The starting design is a nanobody with no settled way of sitting on its target, a response regulator receiver domain-containing protein from Acidimicrobiaceae. Every structure here, and every effect on binding, is a computer prediction rather than a measurement. Residues are numbered sequentially along each chain, without an antibody numbering scheme.

The target's sequence is: MIVSDSTETRAEIASHLSLIEVQIIEVASGKDVRSYVERHEPDLVISDMQVGSMGGYAIVMDLRLEESGGRQGHTPVLLLLDRRADVFLARRCRAEGYLVKPISGIRLRKAVAALLEGRTFEDSAFRPIETSAR

The starting nanobody, which serves as the current lead until a mutant scores above it, is: QVQLAESGGGLVQAGGSLRLSCAASGRTSSLLRMGWFRQAPGKERDFVAGIYLKTGDIYYADSVKGRFTITRDNYKNTLYLQMDSLKPEDTAVYYCKGLEPYGGGDRYGNVWGQGTLVTVSS

Predicted starting complex, target first:
């Protein structure tokens, strides 16, 4: 699932993912994410941090609540960040991954594969040094 | 391609226990995750529990935490659901689900078993 209010961003992400055949669902507004996840049960959500009505931080919180209630399985979230300053928010909400724009197709596909395997993905240029603890 | 077969359903009294099995066959090394879902009559399908096979991370719905336990046998490619302290509201058809790559690894798809009925009487 791709969540962004930018048609260009959704098309760019979908183009990068065309090299790995995945079912793509596009969502233009953060408020619609819960209902789309409930109906389609996607294996991964890719969301802008800044998306209309409900930002990426709130999207992660809402999806964890649905998982706990048994309405949906675990849905990993990959956040797309406009700024390096947003890395701490992506980590605080415990999103499974983040990438800082501009997005490369190679980094995106690596992030998607990792999250589908149950791993996390941090953009290597912004990963904290000396994180030996979990 | 992977095939899933559930077994172990049946009738049990409240407070009792059952163990469900989901045997995976075929290209089982390609599975990314497995899980259990259930559907009670007239209700939508609910998530019960799931596991990521490469990391071993396990997730439970709150309604079953502390009562249900996922385990696996890597050599038999079998996922187990141990269900303890069963309640009448646990009555449902239980389905095993898997996520696999196919088409040479460039596609991802869900595979489902046929389901096994669990009935919990009061």
């Amino acid at each position: 699932m791709i969540v962004s209010d930018s048609t260009e961003t959704r098309a760019e992400i979908a183009s990068h993912l065309s090299l790995i055949e995945v079912q793509i669902i596009e969502v233009a507004s953060g408020k619609d994410v819960r209902s789309y996840v409930e109906r389609h049960e996607p294996d991964l959500v890719i969301s802008d941090m800044q998306v209309g009505s409900m930002g990426g931080y709130a999207i992660v919180m809402d999806l964890r609540l649905e998982e706990s209630g048994g309405r949906q399985g675990h849905t990993p979230v990959l956040l797309l960040l406009d700024r390096r300053a947003d890395v701490f928010l992506a980590r605080r909400c415990r999103a499974e991954g983040y990438l800082v724009k501009p997005i490369s197709g190679i980094r995106l596909r690596k992030a998607v594969a990792a999250l589908l395997e149950g791993r996390t993905f941090e953009d290597s240029a912004f990963r904290p040094i000396e994180t030996s603890a979990r | 391609q992977v095939q899933l077969a559930e077994s172990g359903g049946g009738l049990v009294q409240a407070g009792g226990s059952l163990r469900l099995s989901c045997a995976a066959s075929g290209r089982t090394s390609s599975l990314l995750r497995m899980g259990w879902f259930r559907q009670a009559p007239g209700k939508e399908r609910d998530f019960v529990a799931g596991i990521y096979l490469k990391t071993g991370d396990i997730y439970y719905a709150d309604s079953v935490k502390g009562r249900f336990t996922i385990t696996r046998d890597n050599y038999k490619n079998t996922l187990y659901l141990q269900m303890d302290s069963l309640k009448p509201e646990d009555t449902a058809v239980y389905y095993c689900k898997g996520l696999e790559p196919y088409g040479g690894g460039d596609r991802y798809g869900n595979v489902w078993g046929q389901g096994t009925l669990v009935t919990v009487s009061s």

What does D106Y do in the binder's CDR3? With no reliable pose, the original aspartate has no known partner. The mutant scores level with the starting design and is not kept. Tyr106 does lie against the target's Ile20 and form a backbone hydrogen bond with Glu21, but these contacts bring no overall gain.

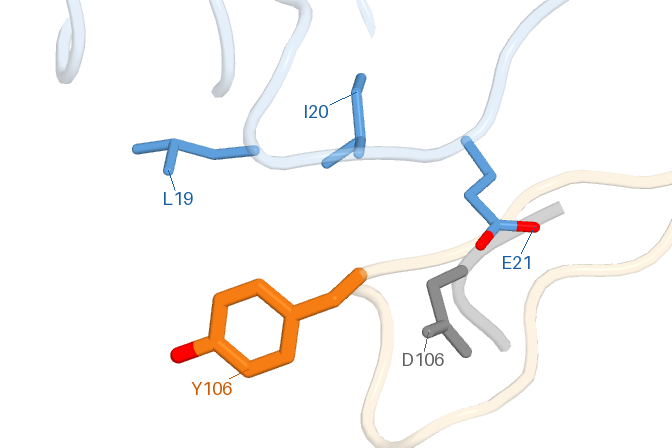
D106Y near the target's Leu19, Ile20 and Glu21, with the old side chain gray, the new one orange and target residues blue, as in all the close-ups. Each close-up shows one of several predicted models, with close polar atoms joined by dashes; the description keeps to bonds found in a majority of the models.

How does CDR2 respond to Y52S with K54R? Neither old residue has contacts we can trust. The mutant is inferior by the score. Trading a ring for a small hydroxyl group and lysine for arginine leaves the pose uncertain, so no structural explanation is available.

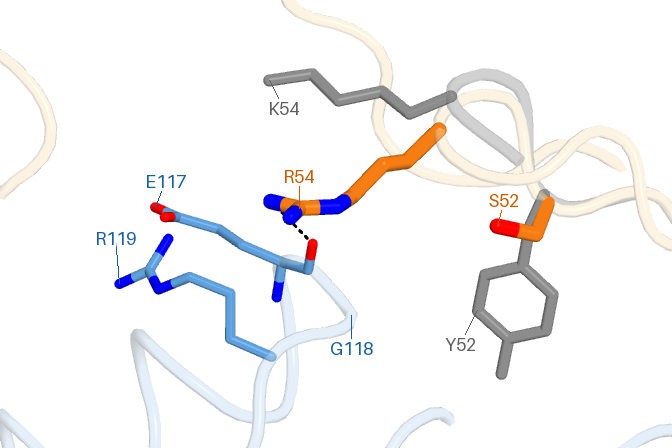
Y52S and K54R, with the old binder overlaid on the new pose, near the target's Glu117, Gly118 and Arg119.

What about Y59M alone, replacing another CDR2 ring with a flexible side chain? Tyr59 likewise has no established partner. This mutant scores below the starting design. It too lacks a dependable pose, so contacts cannot tell us why.

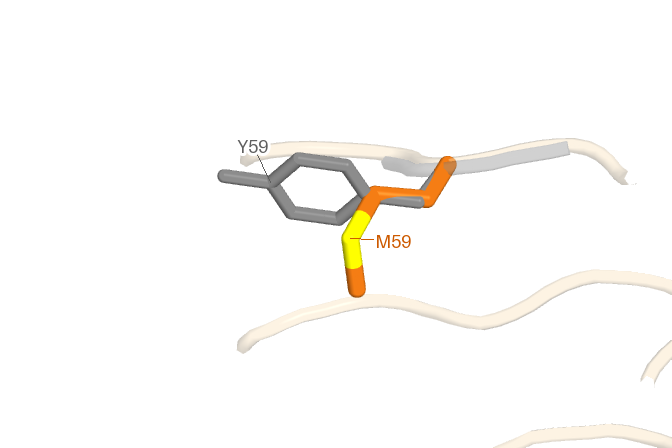
Y59M, with the old binder overlaid on the new pose and no target residue close enough to draw.

Where do L99D and N110H take CDR3? The original leucine and asparagine cannot yet be placed against the target. By the score, the pair is inferior. The pose stays unresolved, and we cannot divide the loss between the new negative charge and the new ring.

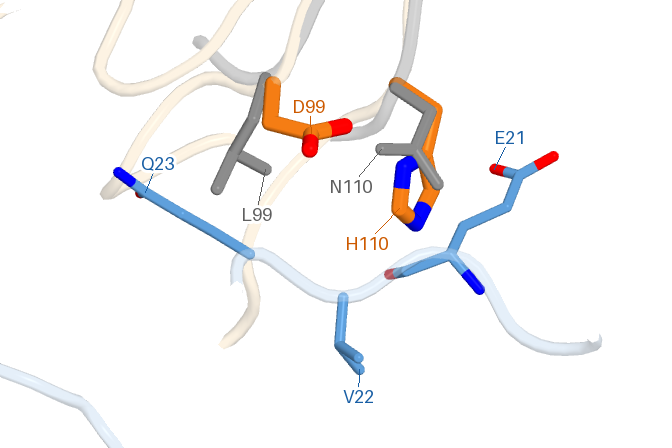
L99D and N110H, with the old binder overlaid on the new pose, near the target's Glu21, Val22 and Gln23.

Does it matter which positive residue CDR3 carries, as in R107K? Arg107 has no defined contact. The mutant scores above the starting design and becomes the current lead. The nanobody now has a credible pose, with Lys107 resting on the target's Gln23. Lysine's smaller tip may be easier to accommodate, though one contact hardly explains the whole change.

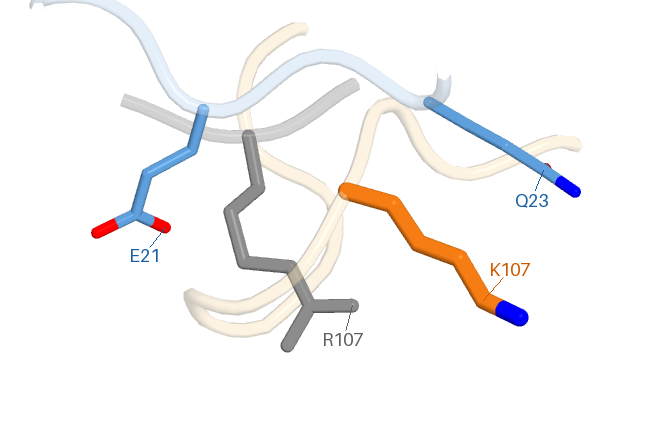
R107K, with the old binder overlaid on the new pose, beside the target's Glu21 and Gln23.

What follows from Y52H and Y59L in CDR2? In the current lead, Tyr52 lies against the target's His74, Glu117 and Gly118, and Tyr59 also leans on His74. The mutant is far inferior by the score. Its pose becomes uncertain, suggesting that these smaller side chains cannot replace the two tyrosines around His74, although either mutation could be responsible.

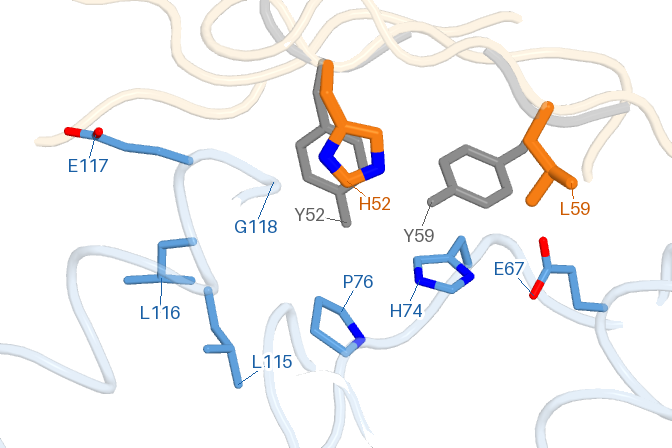
Y52H and Y59L, overlaid on the earlier pose, near the target's His74, Glu117 and Gly118.

How do D57E, K97T and L99W fare together? Asp57 in CDR2 grazes the target's Gly118, while in CDR3 Lys97 brushes Glu41 and Asp43, and Leu99 rests on Asp43. The mutant scores far below the current lead. No reliable pose remains. Losing a positive charge beside two acidic residues could hurt, as could tryptophan's bulk, but the three effects cannot be separated.

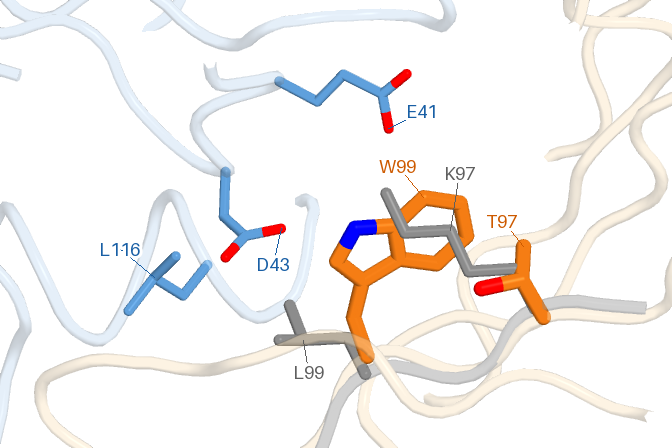
K97T and L99W, overlaid on the earlier pose, near the target's Glu41, Asp43 and Leu116.

What happens with G105T and N110H in CDR3? Gly105 only skims the target's Glu21, and Asn110 only skims Asp43. This mutant is far superior by the score, and both mutations are carried forward. His110 presses against Asp43 and hydrogen-bonds to it, while Thr105 makes no consistent contact. Elsewhere, the binder's Lys54 gains a salt bridge with Glu117, and its Tyr108 shifts from Leu116 to Gln23. Histidine's ability to donate a hydrogen bond to a carboxylate offers a plausible reason, but threonine may also help by restricting the loop. N110H scored below the start when paired with L99D, so context matters.

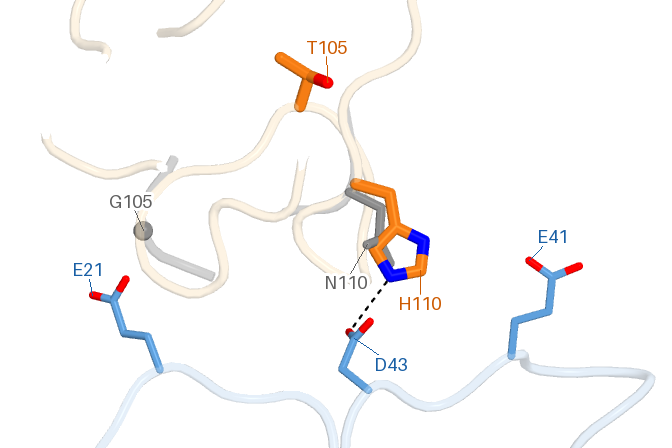
G105T and N110H with the target's Glu21, Glu41 and Asp43.

What is the effect of Y52G, Y59I and K97L? The two CDR2 tyrosines still flank the target's His74, with Tyr52 also covering Glu117 and Gly118, and Lys97 in CDR3 just reaches Glu41. The score puts this mutant far below the current lead. It has no trustworthy pose. Removing both rings probably costs much of the packing around His74, though the lost charge may contribute.

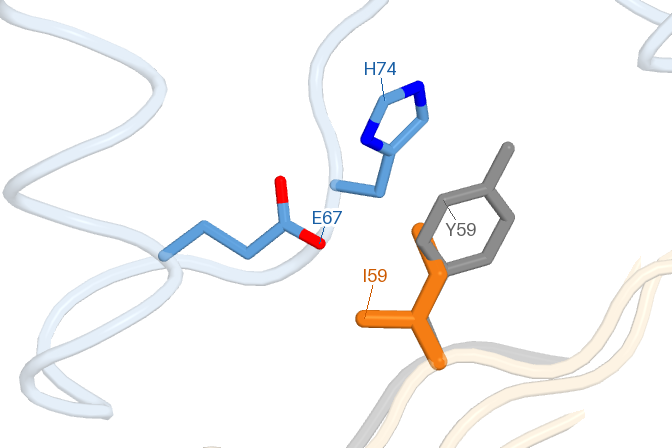
Y59I, overlaid on the earlier pose, near the target's Glu67 and His74.

How does CDR1 take L32Y? Leu32 nestles against the target's Leu116 and Glu117, at the end of a helix. The mutant is far inferior by the score. The pose is no longer dependable, and here a single mutation is responsible. The likely reason is fit: a long, rigid ring may not go where a compact, branched side chain does.

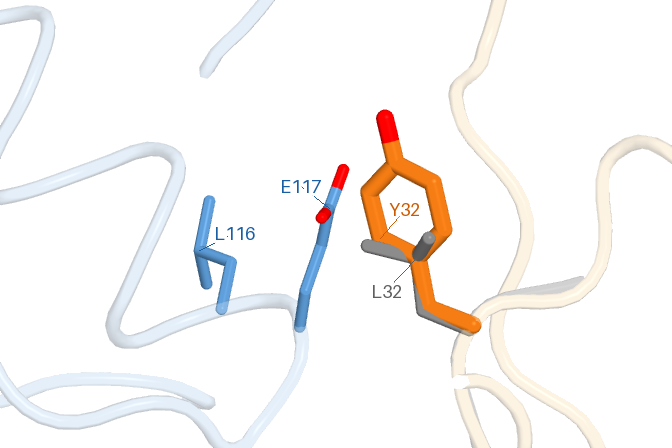
L32Y beside the target's Leu116 and Glu117.

What does K107R, which restores the original CDR3 residue, do at this stage? Lys107 now makes only glancing contact with the target's Gln23. The mutant scores below the current lead. Arg107 just brushes Glu21, and the binder's framework residue Phe47 loses its packing on Gly70. Lysine is thus favored in both backgrounds, perhaps through how the whole nanobody settles, since its own contacts explain little.

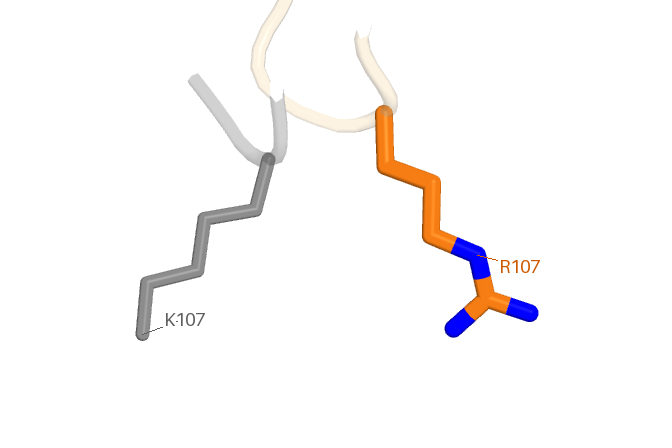
K107R, with the old binder overlaid on the new pose and no target residue close enough to draw.

What comes of R33Y in CDR1 with Y59W in CDR2? Arg33 hydrogen-bonds to the backbone of the target's His74, and Tyr59 packs against the same residue. By the score, the mutant is far inferior. It cannot be placed with confidence. Tyrosine may fail to reproduce arginine's hydrogen bond, or tryptophan may crowd the site, and this pair does not distinguish the two.

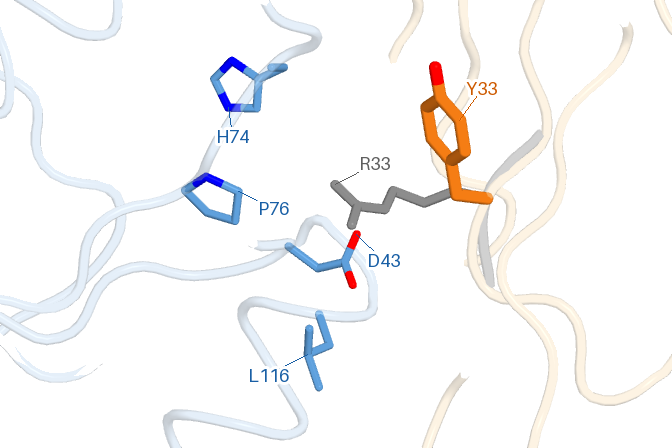
R33Y, overlaid on the earlier pose, near the target's Asp43, His74, Pro76 and Leu116.

And T55V with D57K, both in CDR2? Thr55 lies on the target's Gly118 and Arg119, while Asp57 barely reaches Gly118. The mutant scores above the current lead and replaces it. Val55 keeps threonine's contacts, Lys57 hydrogen-bonds to the backbone of Gly118, and the binder's Tyr52 adds packing on Leu116. Lysine can donate to a backbone carbonyl, which aspartate cannot, while valine keeps threonine's shape without its hydroxyl. Either could account for the gain.

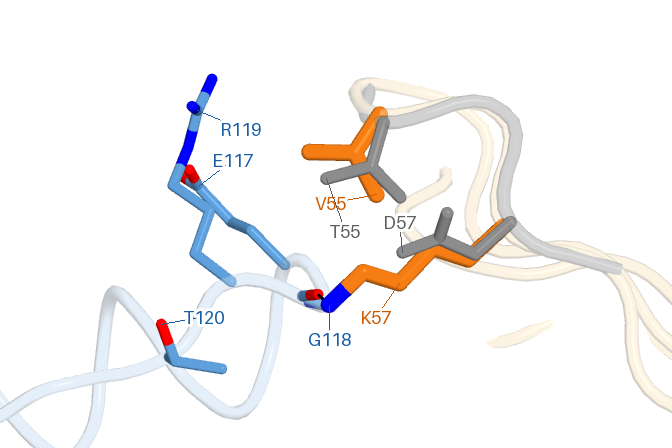
T55V and D57K along the target's Glu117, Gly118, Arg119 and Thr120.

How do Y102H and H110N compare with the CDR3 residues they replace? Tyr102 lightly touches the target's Glu21, Ala113 and Leu116, and His110 packs and hydrogen-bonds with Asp43. The mutant is inferior by the score. His102 gains a hydrogen bond to Glu21, but Asn110 holds no steady contact. The new bond apparently does not make up for the one lost at Asp43, which supports a role for His110 without isolating it.

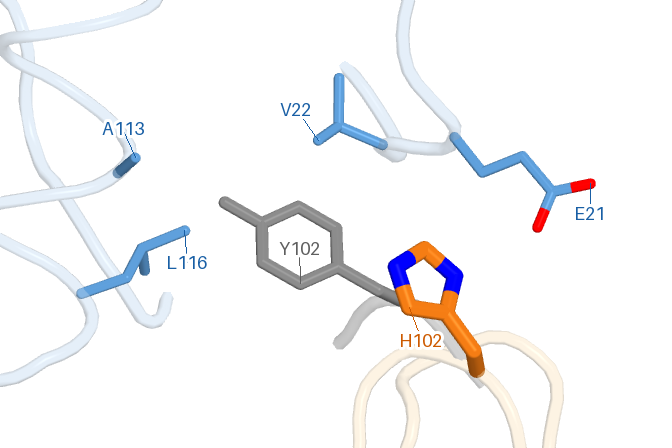
Y102H near the target's Glu21, Val22, Ala113 and Leu116.

What happens when CDR3 receives P101V, Y102T and D106P? Pro101 and Tyr102 graze the target's Glu21 and Leu116, Tyr102 also brushes Ala113, and Asp106 has no consistent partner. This mutant is superior by the score, and all three mutations join the current lead. Val101 and Thr102 make no steady contact, but Pro106 packs on Ile20 and forms a backbone hydrogen bond with Glu21. Its neighbors engage too: Thr105 meets Ile20, Lys107 meets Glu21, and Tyr108 adds another backbone bond to Glu21, although Tyr52 loses Leu116. Tyr106 made the same contacts as this proline without a gain, so the benefit may come from reshaping the loop as a whole.

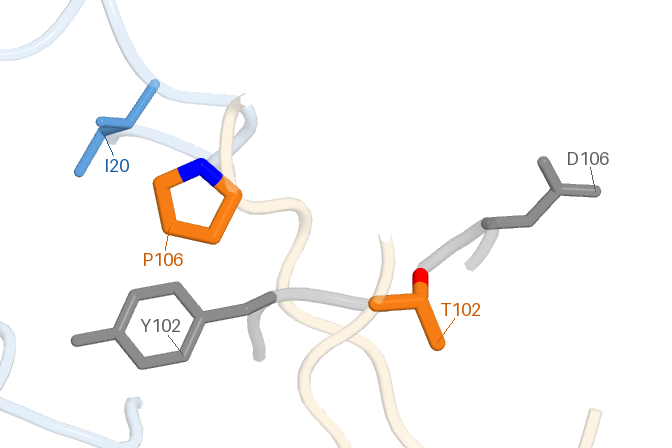
Y102T and D106P, with the old binder overlaid on the new pose, near the target's Ile20.

What about Y52S in CDR2 with L99R in CDR3? Tyr52 now hydrogen-bonds to the target's His74 and covers Glu117 and Gly118, while Leu99 sits against Asp43. The mutant scores far below the current lead. No convincing pose survives. Arginine might seem a natural partner for aspartate, but any attraction fails to offset the lost ring or a poor fit of arginine itself.

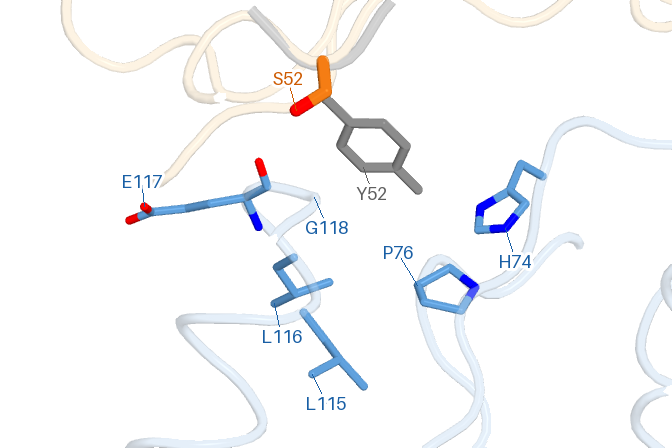
Y52S, overlaid on the earlier pose, near the target's His74, Glu117 and Gly118.

What does Y52S do on its own? Tyr52 starts with the same bond to the target's His74 and the same packing on Glu117 and Gly118. The mutant is inferior by the score, though less severely than with L99R. Ser52 only grazes Glu117 and Gly118, and the binder's Lys57 loses its bond to Gly118. Serine keeps a hydroxyl but is probably too short to span this site. The comparison also suggests that L99R does harm of its own.

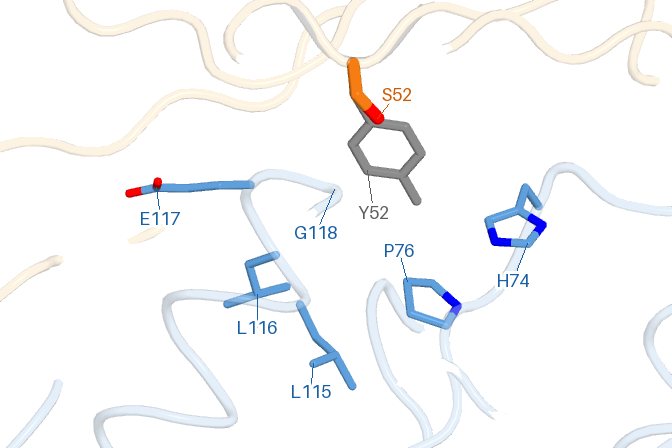
Y52S near the target's His74, Leu116, Glu117 and Gly118.

The best design overall carries T55V, D57K, P101V, Y102T, G105T, D106P, R107K and N110H. It scores far above the starting design and has a confidently predicted interface.

Its sequence is: QVQLAESGGGLVQAGGSLRLSCAASGRTSSLLRMGWFRQAPGKERDFVAGIYLKVGKIYYADSVKGRFTITRDNYKNTLYLQMDSLKPEDTAVYYCKGLEVTGGTPKYGHVWGQGTLVTVSS

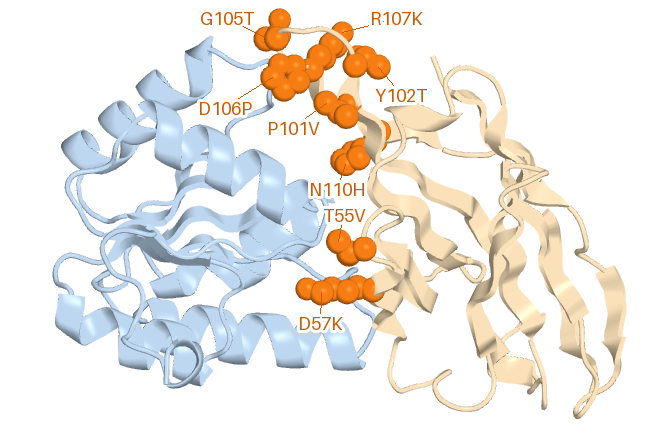
The whole final complex, with the target pale blue, the binder pale orange and side chains that differ from the start as orange spheres.

So what does this target want from a binder? Around its His74 and the stretch from Leu116 to Arg119, the predictions favor a compact hydrophobic residue at binder position 32, a long hydrogen-bond donor at 33 and tyrosines at 52 and 59. Alongside them, Lys54 pairs with Glu117, Val55 supplies packing and Lys57 reaches the Gly118 backbone. At the target's Asp43, they favor leucine at 99 and histidine at 110. Along its Ile20, Glu21 and Val22, they favor a CDR3 that pairs backbone to backbone through Pro106 and Tyr108, with threonine at 105 and lysine at 107. The framework contributes as well, although it was never varied: the binder's Arg45 forms a salt bridge with Glu41, and its Phe47 and Asp62 make backbone bonds with Gly70 and Ser68, respectively.

The clearest things to avoid, each tested alone against a settled pose, are tyrosine at binder position 32, serine at 52 and arginine at 107. The predictions also disfavor replacing Arg33, Tyr59, Lys97, Leu99 or His110, but that evidence is weaker because it comes from combined mutations or uncertain poses.